Researcher: The target is GabR, a helix-turn-helix transcriptional regulator from Anaerococcus, possibly just one domain of it. The site spans several helices and the neighbouring loops and strands. Our binder is a 65-residue minibinder.

Target sequence: MDILINAQSEDPIYIQIKNQIIKAIIEGSLKNNEQLPSLRGLAKELKVSILTVNRAYTELESEGFIVGVQGSGFFVGDTQSLIVKEQYIREIENLFSQAVNLANISNLNLKDLKQLLEMIYKIEIND

Starting binder: PLSLSEKIRIEHRILDALYALEQEVIKSGSDDDMEALNELEEAIIPFLAELFGPDFYKGFEDDDD

A model of the two together, with the target as the first chain:
Amino acid sequence: MDILINAQSEDPIYIQIKNQIIKAIIEGSLKNNEQLPSLRGLAKELKVSILTVNRAYTELESEGFIVGVQGSGFFVGDTQSLIVKEQYIREIENLFSQAVNLANISNLNLKDLKQLLEMIYKIEIND
Amino acid sequence: PLSLSEKIRIEHRILDALYALEQEVIKSGSDDDMEALNELEEAIIPFLAELFGPDFYKGFEDDDD
């Protein structure tokens, strides 16, 4: 598993670790039930704080990407539904990009788009 | 004994201070200083585990086998 830490990034280090593990799971280079490095092992390899690695793993577990097994370590969980969800999120991002392009043409700003989205959300959810 | 909310507040303050120190050490580029930070963190992990319970820190219970 090839994780690269960029100290100059806007993203906190634990986010960088988390995102690269998620990418590896989505791309299949980390397989279902595969064991991740220990907290101490990864912290030593990346030359970062062990508590930062712990935060990344804790958040990955809470999001369903990995499972911690007491005394045994952390393993890739059942991620099939998360992969499908990621595909939907990418489609939503594409639709938002199209909406932003139309807003620029129509001179609508971010505040206007937020209000439109809130209104659409209330209609679709309160149906 | 501390309440759950007081334990969470203390944990956040400790972690915030250590994350800030990590940022300074990484900016320095000193591998020796990062190793020292991790030695400090190892020394306090048993205290944190006692204070906040095994479920929060279960990853630190790995056997060396």

Modeller: Every structure and binding outcome here is a prediction, with nothing measured. The binder starts with two helices lying against target I13 and the stretch from K47 to R55, while its tail loop reaches target R40, G68 and Q70.

Researcher: What does E22D do, in the binder's first helix?

Modeller: The modelled interface deteriorates. E22 hydrogen-bonds to target T52 and the backbone of S49, whereas the variant has no reliable pose. Aspartate keeps the charge but is one carbon shorter, so reach probably matters.

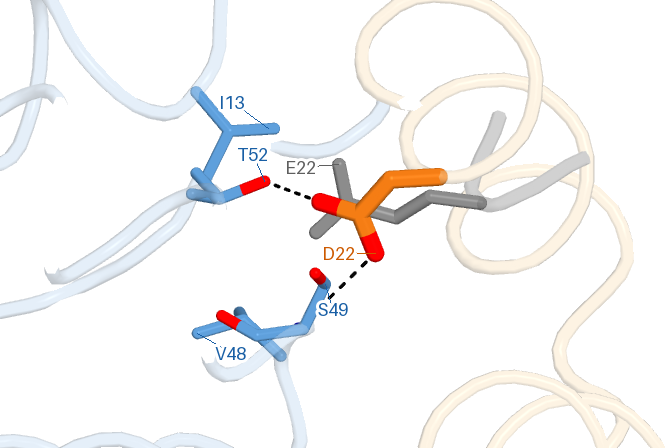
E22D near target S49 and T52, with the old side chain gray, the new one orange and target residues blue. Here and below, any dashes link polar atoms that lie close in one sampled model; some don't hold up in repeat predictions, and the text doesn't count them.

Researcher: And E22Y/E41L, with a swap in each helix?

Modeller: A large predicted loss, with no dependable placement. Binder E41 hydrogen-bonds to target S49 and the backbone of I50 and L51, which leucine's side chain cannot do. E22's carboxylate goes too, so either swap could be responsible.

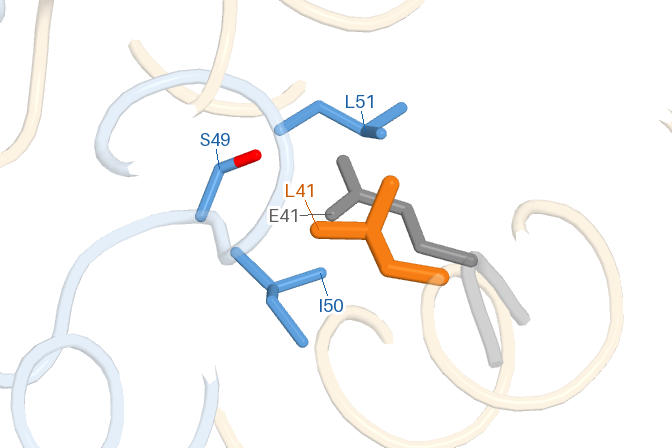
E41L, laid onto the earlier design's pose, beside target S49, I50 and L51.

Researcher: What about L18F/Q23E, both in the first helix?

Modeller: This variant outperforms in silico and becomes the baseline. L18 only grazes target L51, while the larger F18 rests against S49 and L51. E23 packs against target I13 and hydrogen-bonds to its backbone, where Q23 hardly makes contact. Binder D31 loses its salt bridge to target K47. Both swaps look useful, though their shares are unknown.

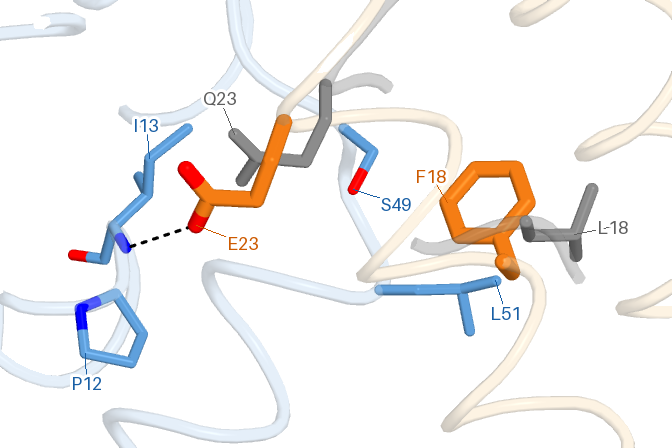
Q23E and L18F with target P12, I13, S49 and L51.

Researcher: How does E41T/I44L fare, in the second helix?

Modeller: It ranks far worse, and its pose is uncertain. Both original residues touch target L51. Threonine is probably too short to replace E41's backbone bonds, though leucine's different branching may also matter.

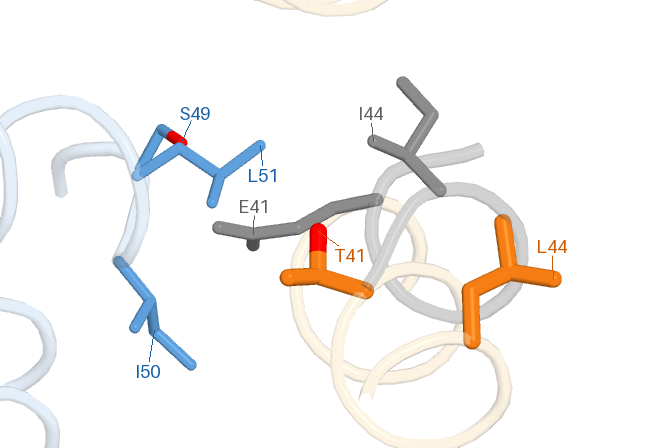
E41T and I44L beside target S49, I50 and L51.

Researcher: What happens with Y57L, in the tail?

Modeller: The modelled interface improves, so L57 is carried forward. Tyrosine just brushes target N54, whereas leucine nestles against L39 and N54. Binder F60 gives up those two contacts, and G59 gains a backbone-to-backbone hydrogen bond with target L39. The smaller side chain seems to let the tail settle.

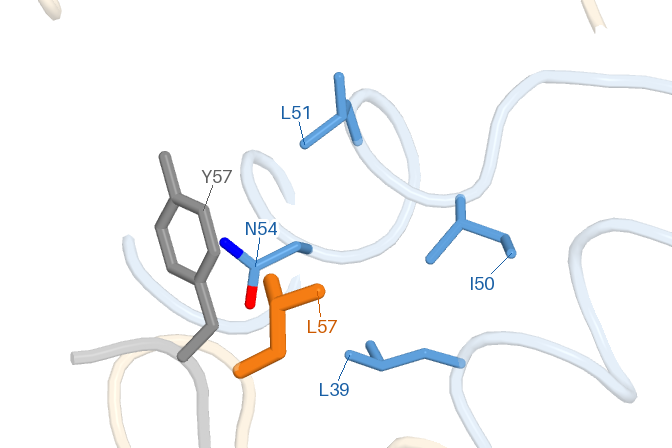
Y57L among target L39, I50, L51 and N54.

Researcher: And E41S/L57Q?

Modeller: That underperforms heavily in silico. S41 touches target L51 but lacks glutamate's backbone bonds, and polar Q57 keeps no lasting contact where leucine meets L39 and N54. Either change could be costly.

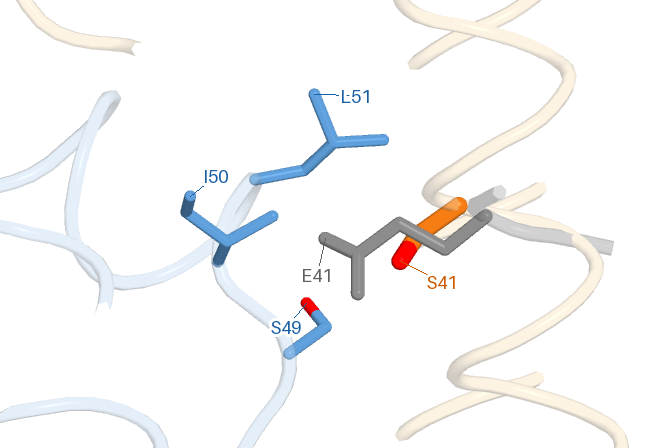
E41S next to target S49, I50 and L51.

Researcher: What comes of E23R/I45L?

Modeller: A large predicted loss, and the binder shifts. R23 bonds to the backbone of target S9 and D11 instead of I13, while L45 keeps target L51 but loses I50. Arginine donates hydrogen bonds where glutamate accepts them, which might explain the move, but the swaps aren't separated.

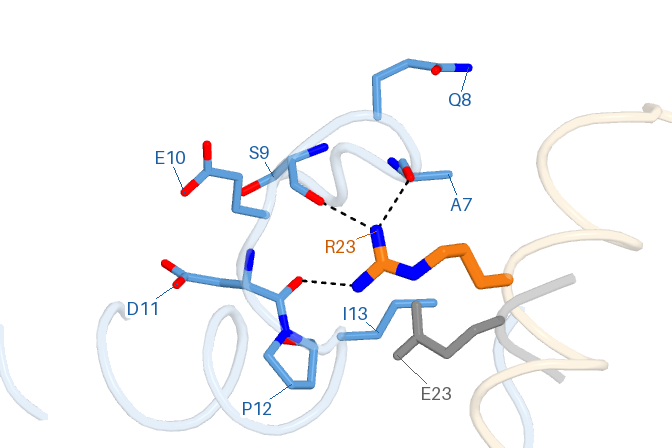
E23R along target residues A7 to I13.

Researcher: What does E41Y do alone?

Modeller: The modelled interface deteriorates sharply, leaving no credible pose. Target I50 and L51 begin a helix, where backbone NH groups are typically exposed. Glutamate probably caps them, a job that a bulky, neutral ring does poorly.

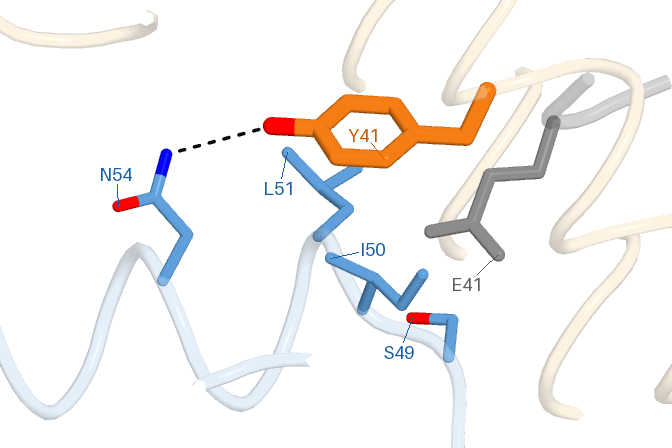
E41Y with target S49, I50, L51 and N54.

Researcher: How about N38Y/F60V, in the second helix and the tail?

Modeller: It ranks better and is the new baseline. N38 has no stable contact by now, and Y38 only skims target K47, V48 and S49. V60 retains phenylalanine's packing and backbone bond with target R40 but loses I50. These contacts don't readily explain the gain.

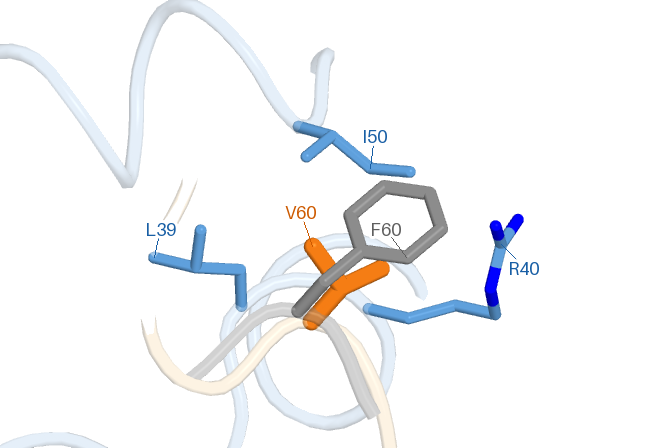
F60V near target L39, R40 and I50.

Researcher: And I26E, back in the first helix?

Modeller: The predicted loss is large, with no trustworthy pose. I26 sits against target A7, I13 and V48, a nonpolar patch where burying a charge is likely to be expensive.

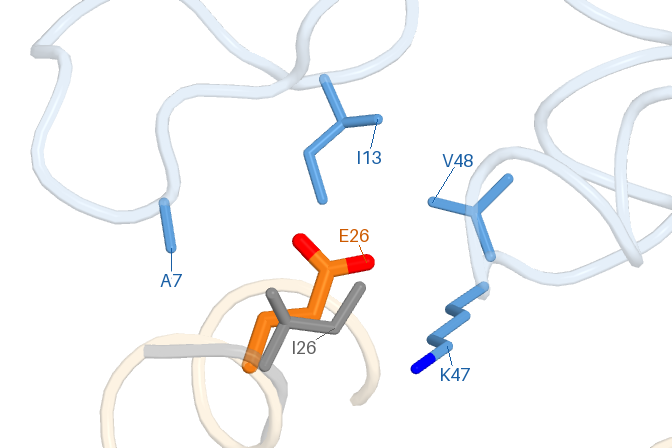
I26E, laid onto the earlier design's pose, near target A7, I13, K47 and V48.

Researcher: What about I26F/E61M?

Modeller: The pair underperforms in silico. F26 keeps isoleucine's contacts and adds target I5. Binder E61 forms a salt bridge with target R40, whereas neutral M61 finds no regular partner. The missing charge pair is a plausible cause, though this variant alone can't show it.

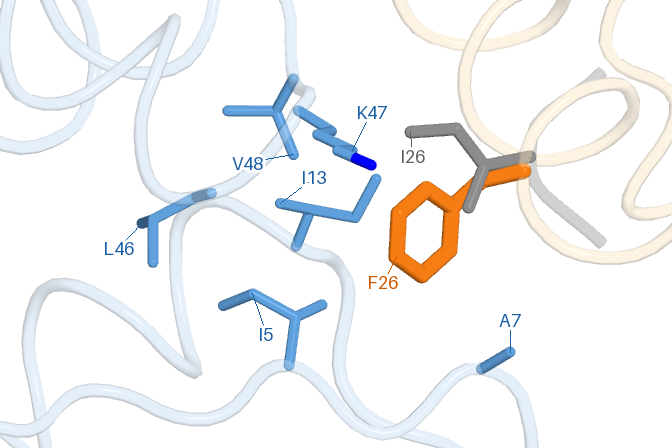
I26F among target I5, A7, I13 and V48.

Researcher: How does E41D/G59R do?

Modeller: Far worse in the predicted ranking. D41 keeps the backbone bonds to target I50 and L51 but stops packing against L51. R59 pairs with the target's E61 and touches F74, in place of glycine's backbone bond to L39. Binder L57 also loses its contacts, so both regions are disturbed.

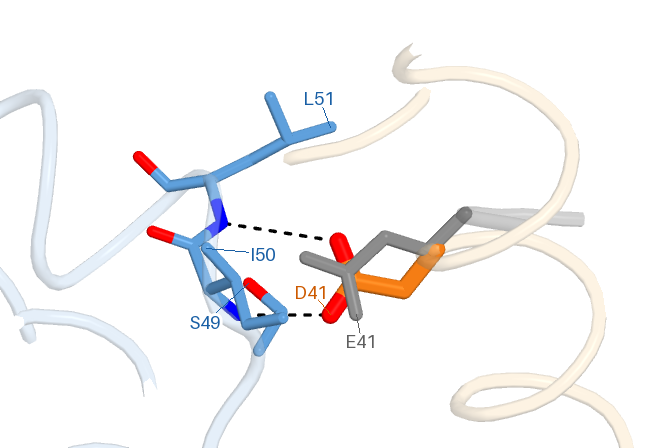
E41D beside target S49, I50 and L51.

Researcher: And I26F by itself?

Modeller: The modelled interface is essentially unchanged, and the baseline keeps I26. The ring again adds target I5, so the patch seems to accept extra bulk without rewarding it. That points to E61M as the cause of the earlier pair's loss.

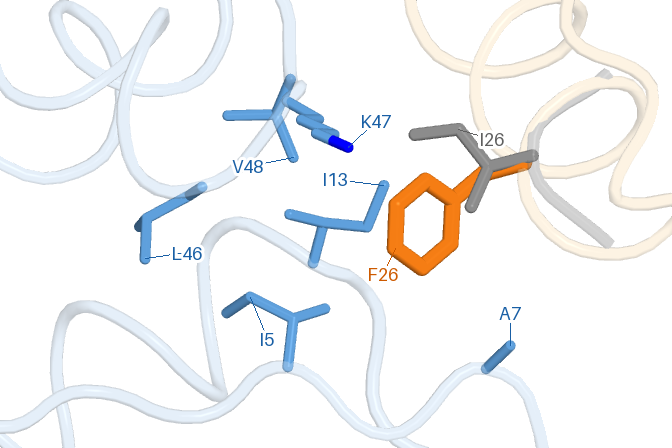
I26F with target I5, A7, I13 and V48.

Researcher: What happens with I26F/E41D?

Modeller: It underperforms by a wide margin in silico. F26 reaches target I5 but loses V48, and D41 again keeps the backbone bonds without packing against target L51. Since I26F alone is neutral, the shorter acid is the likely cause.

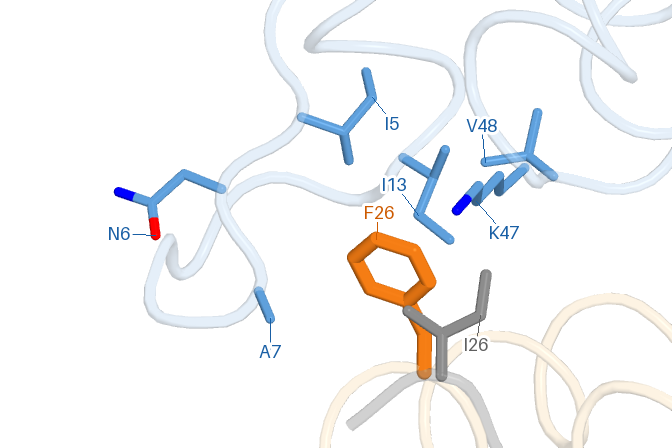
I26F near target I5, A7, I13 and V48.

Researcher: And A17G/E41D?

Modeller: A predicted loss. Binder position 17 has no persistent target contact with either residue, though glycine can loosen a helix. D41 once more gives up packing with target L51. The contacts don't explain why this costs less than the other E41D variants.

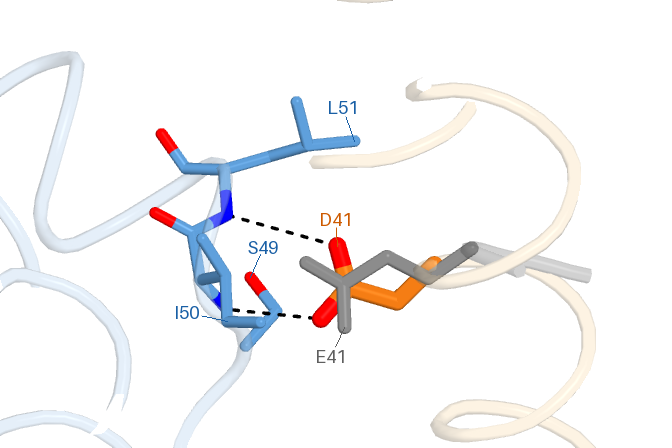
E41D against target S49, I50 and L51.

Researcher: What does I45Y do, in the second helix?

Modeller: The modelled interface deteriorates greatly. Both residues touch target L51, but elsewhere binder E23 loses target P12, L57 loses L39, and K58 loses G68. The larger ring may nudge the whole binder out of position.

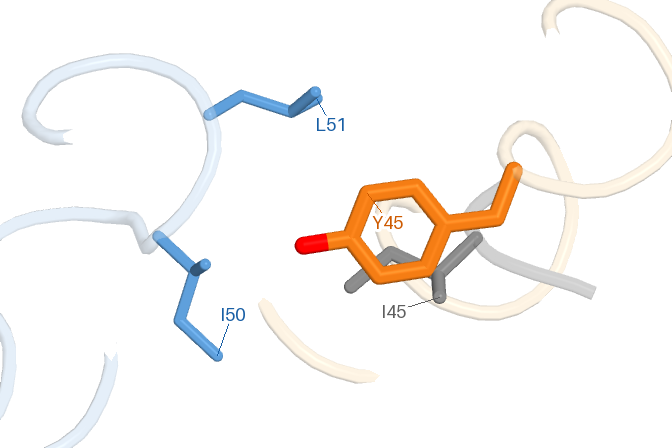
I45Y beside target I50 and L51.

Researcher: How about E22D/E23L?

Modeller: It ranks much worse, with no convincing pose. E22 bonds to target S49 and T52, and E23 to the backbone of I13. E22D is already unfavourable alone, and leucine's inability to replace E23's bond may add to that.

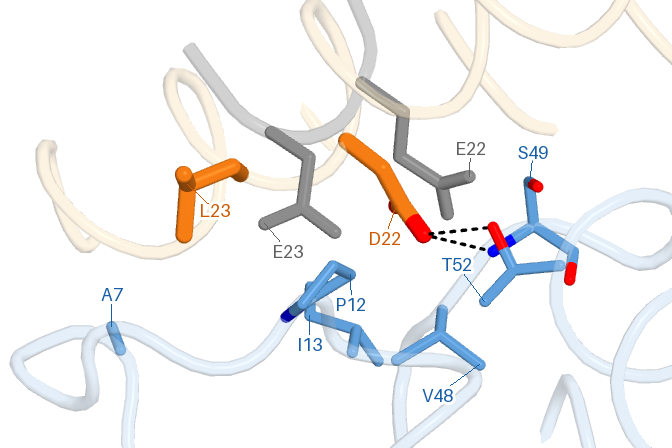
E22D and E23L near target P12, I13, S49 and T52.

Researcher: And D55N/V60W, both in the tail?

Modeller: The result is a predicted loss. N55, like D55, packs and hydrogen-bonds with target Q70. W60 adds target I50 but lacks valine's backbone bond to R40, and binder G59's bond to L39 disappears. Tryptophan may crowd the tail, though D55N could contribute.

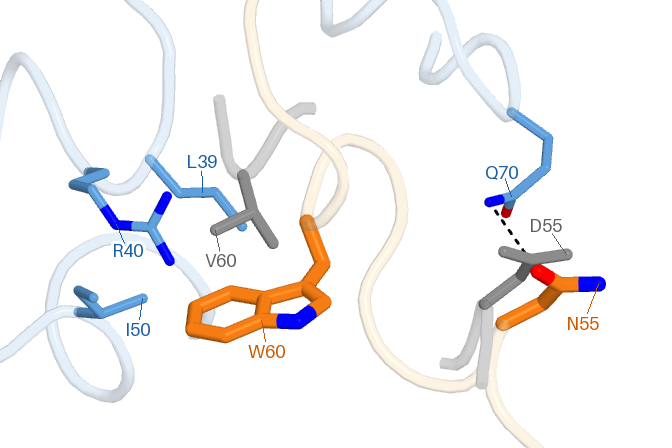
V60W and D55N with target L39, R40, I50 and Q70.

Researcher: What about I26F/K58A?

Modeller: That variant underperforms in silico. F26 adds target I5 as before. K58 forms a salt bridge with the target's E61 and lies against G68 and F74, while alanine scarcely reaches F74. The tail's backbone bonds to target L39 and R40 also go. With I26F neutral alone, K58A is the probable cause.

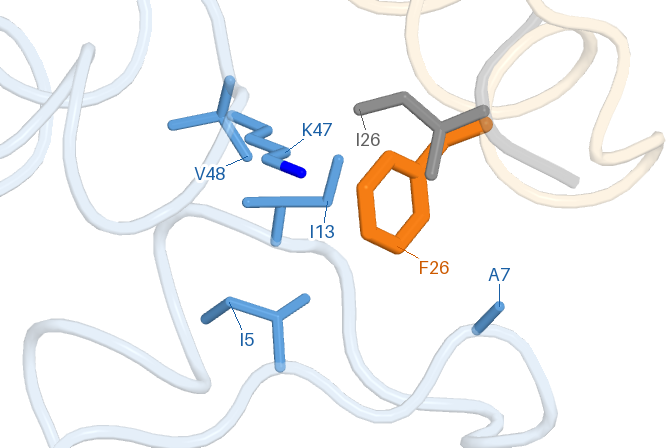
I26F beside target I5, A7, I13 and V48.

Researcher: Which design comes out best overall?

Modeller: The one carrying L18F/Q23E/N38Y/Y57L/F60V. It ranks far better than the start, with a confidently predicted interface.

Its sequence: PLSLSEKIRIEHRILDAFYALEEEVIKSGSDDDMEALYELEEAIIPFLAELFGPDFLKGVEDDDD

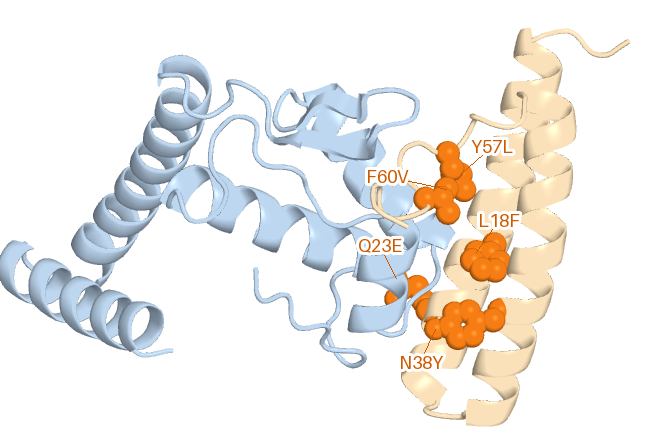
The whole final complex, with the target pale blue, the binder pale orange and side chains that differ from the start as orange spheres.

Researcher: So what does this target want from a binder?

Modeller: The predictions favor glutamates at binder positions 22 and 41, gripping the target's S49 to T52 segment. Every variant that replaces either ranks worse, even with aspartate, so length appears to matter along with charge. Around them, F18, Y19, I44 and I45 cover target L51. Position 26 needs a hydrophobic side chain, isoleucine or phenylalanine, for target A7, I13 and V48, with E23 nearby bonding to the I13 backbone.

In the tail, the predictions favor leucine at 57, lysine at 58 facing target E61, and glutamate at 61 facing target R40. G59 and V60 supply backbone bonds to target L39 and R40, although that evidence comes from paired swaps. Avoid shortening the central glutamates, putting an acid at 26 or tyrosine at 45, and removing the tail's salt bridges.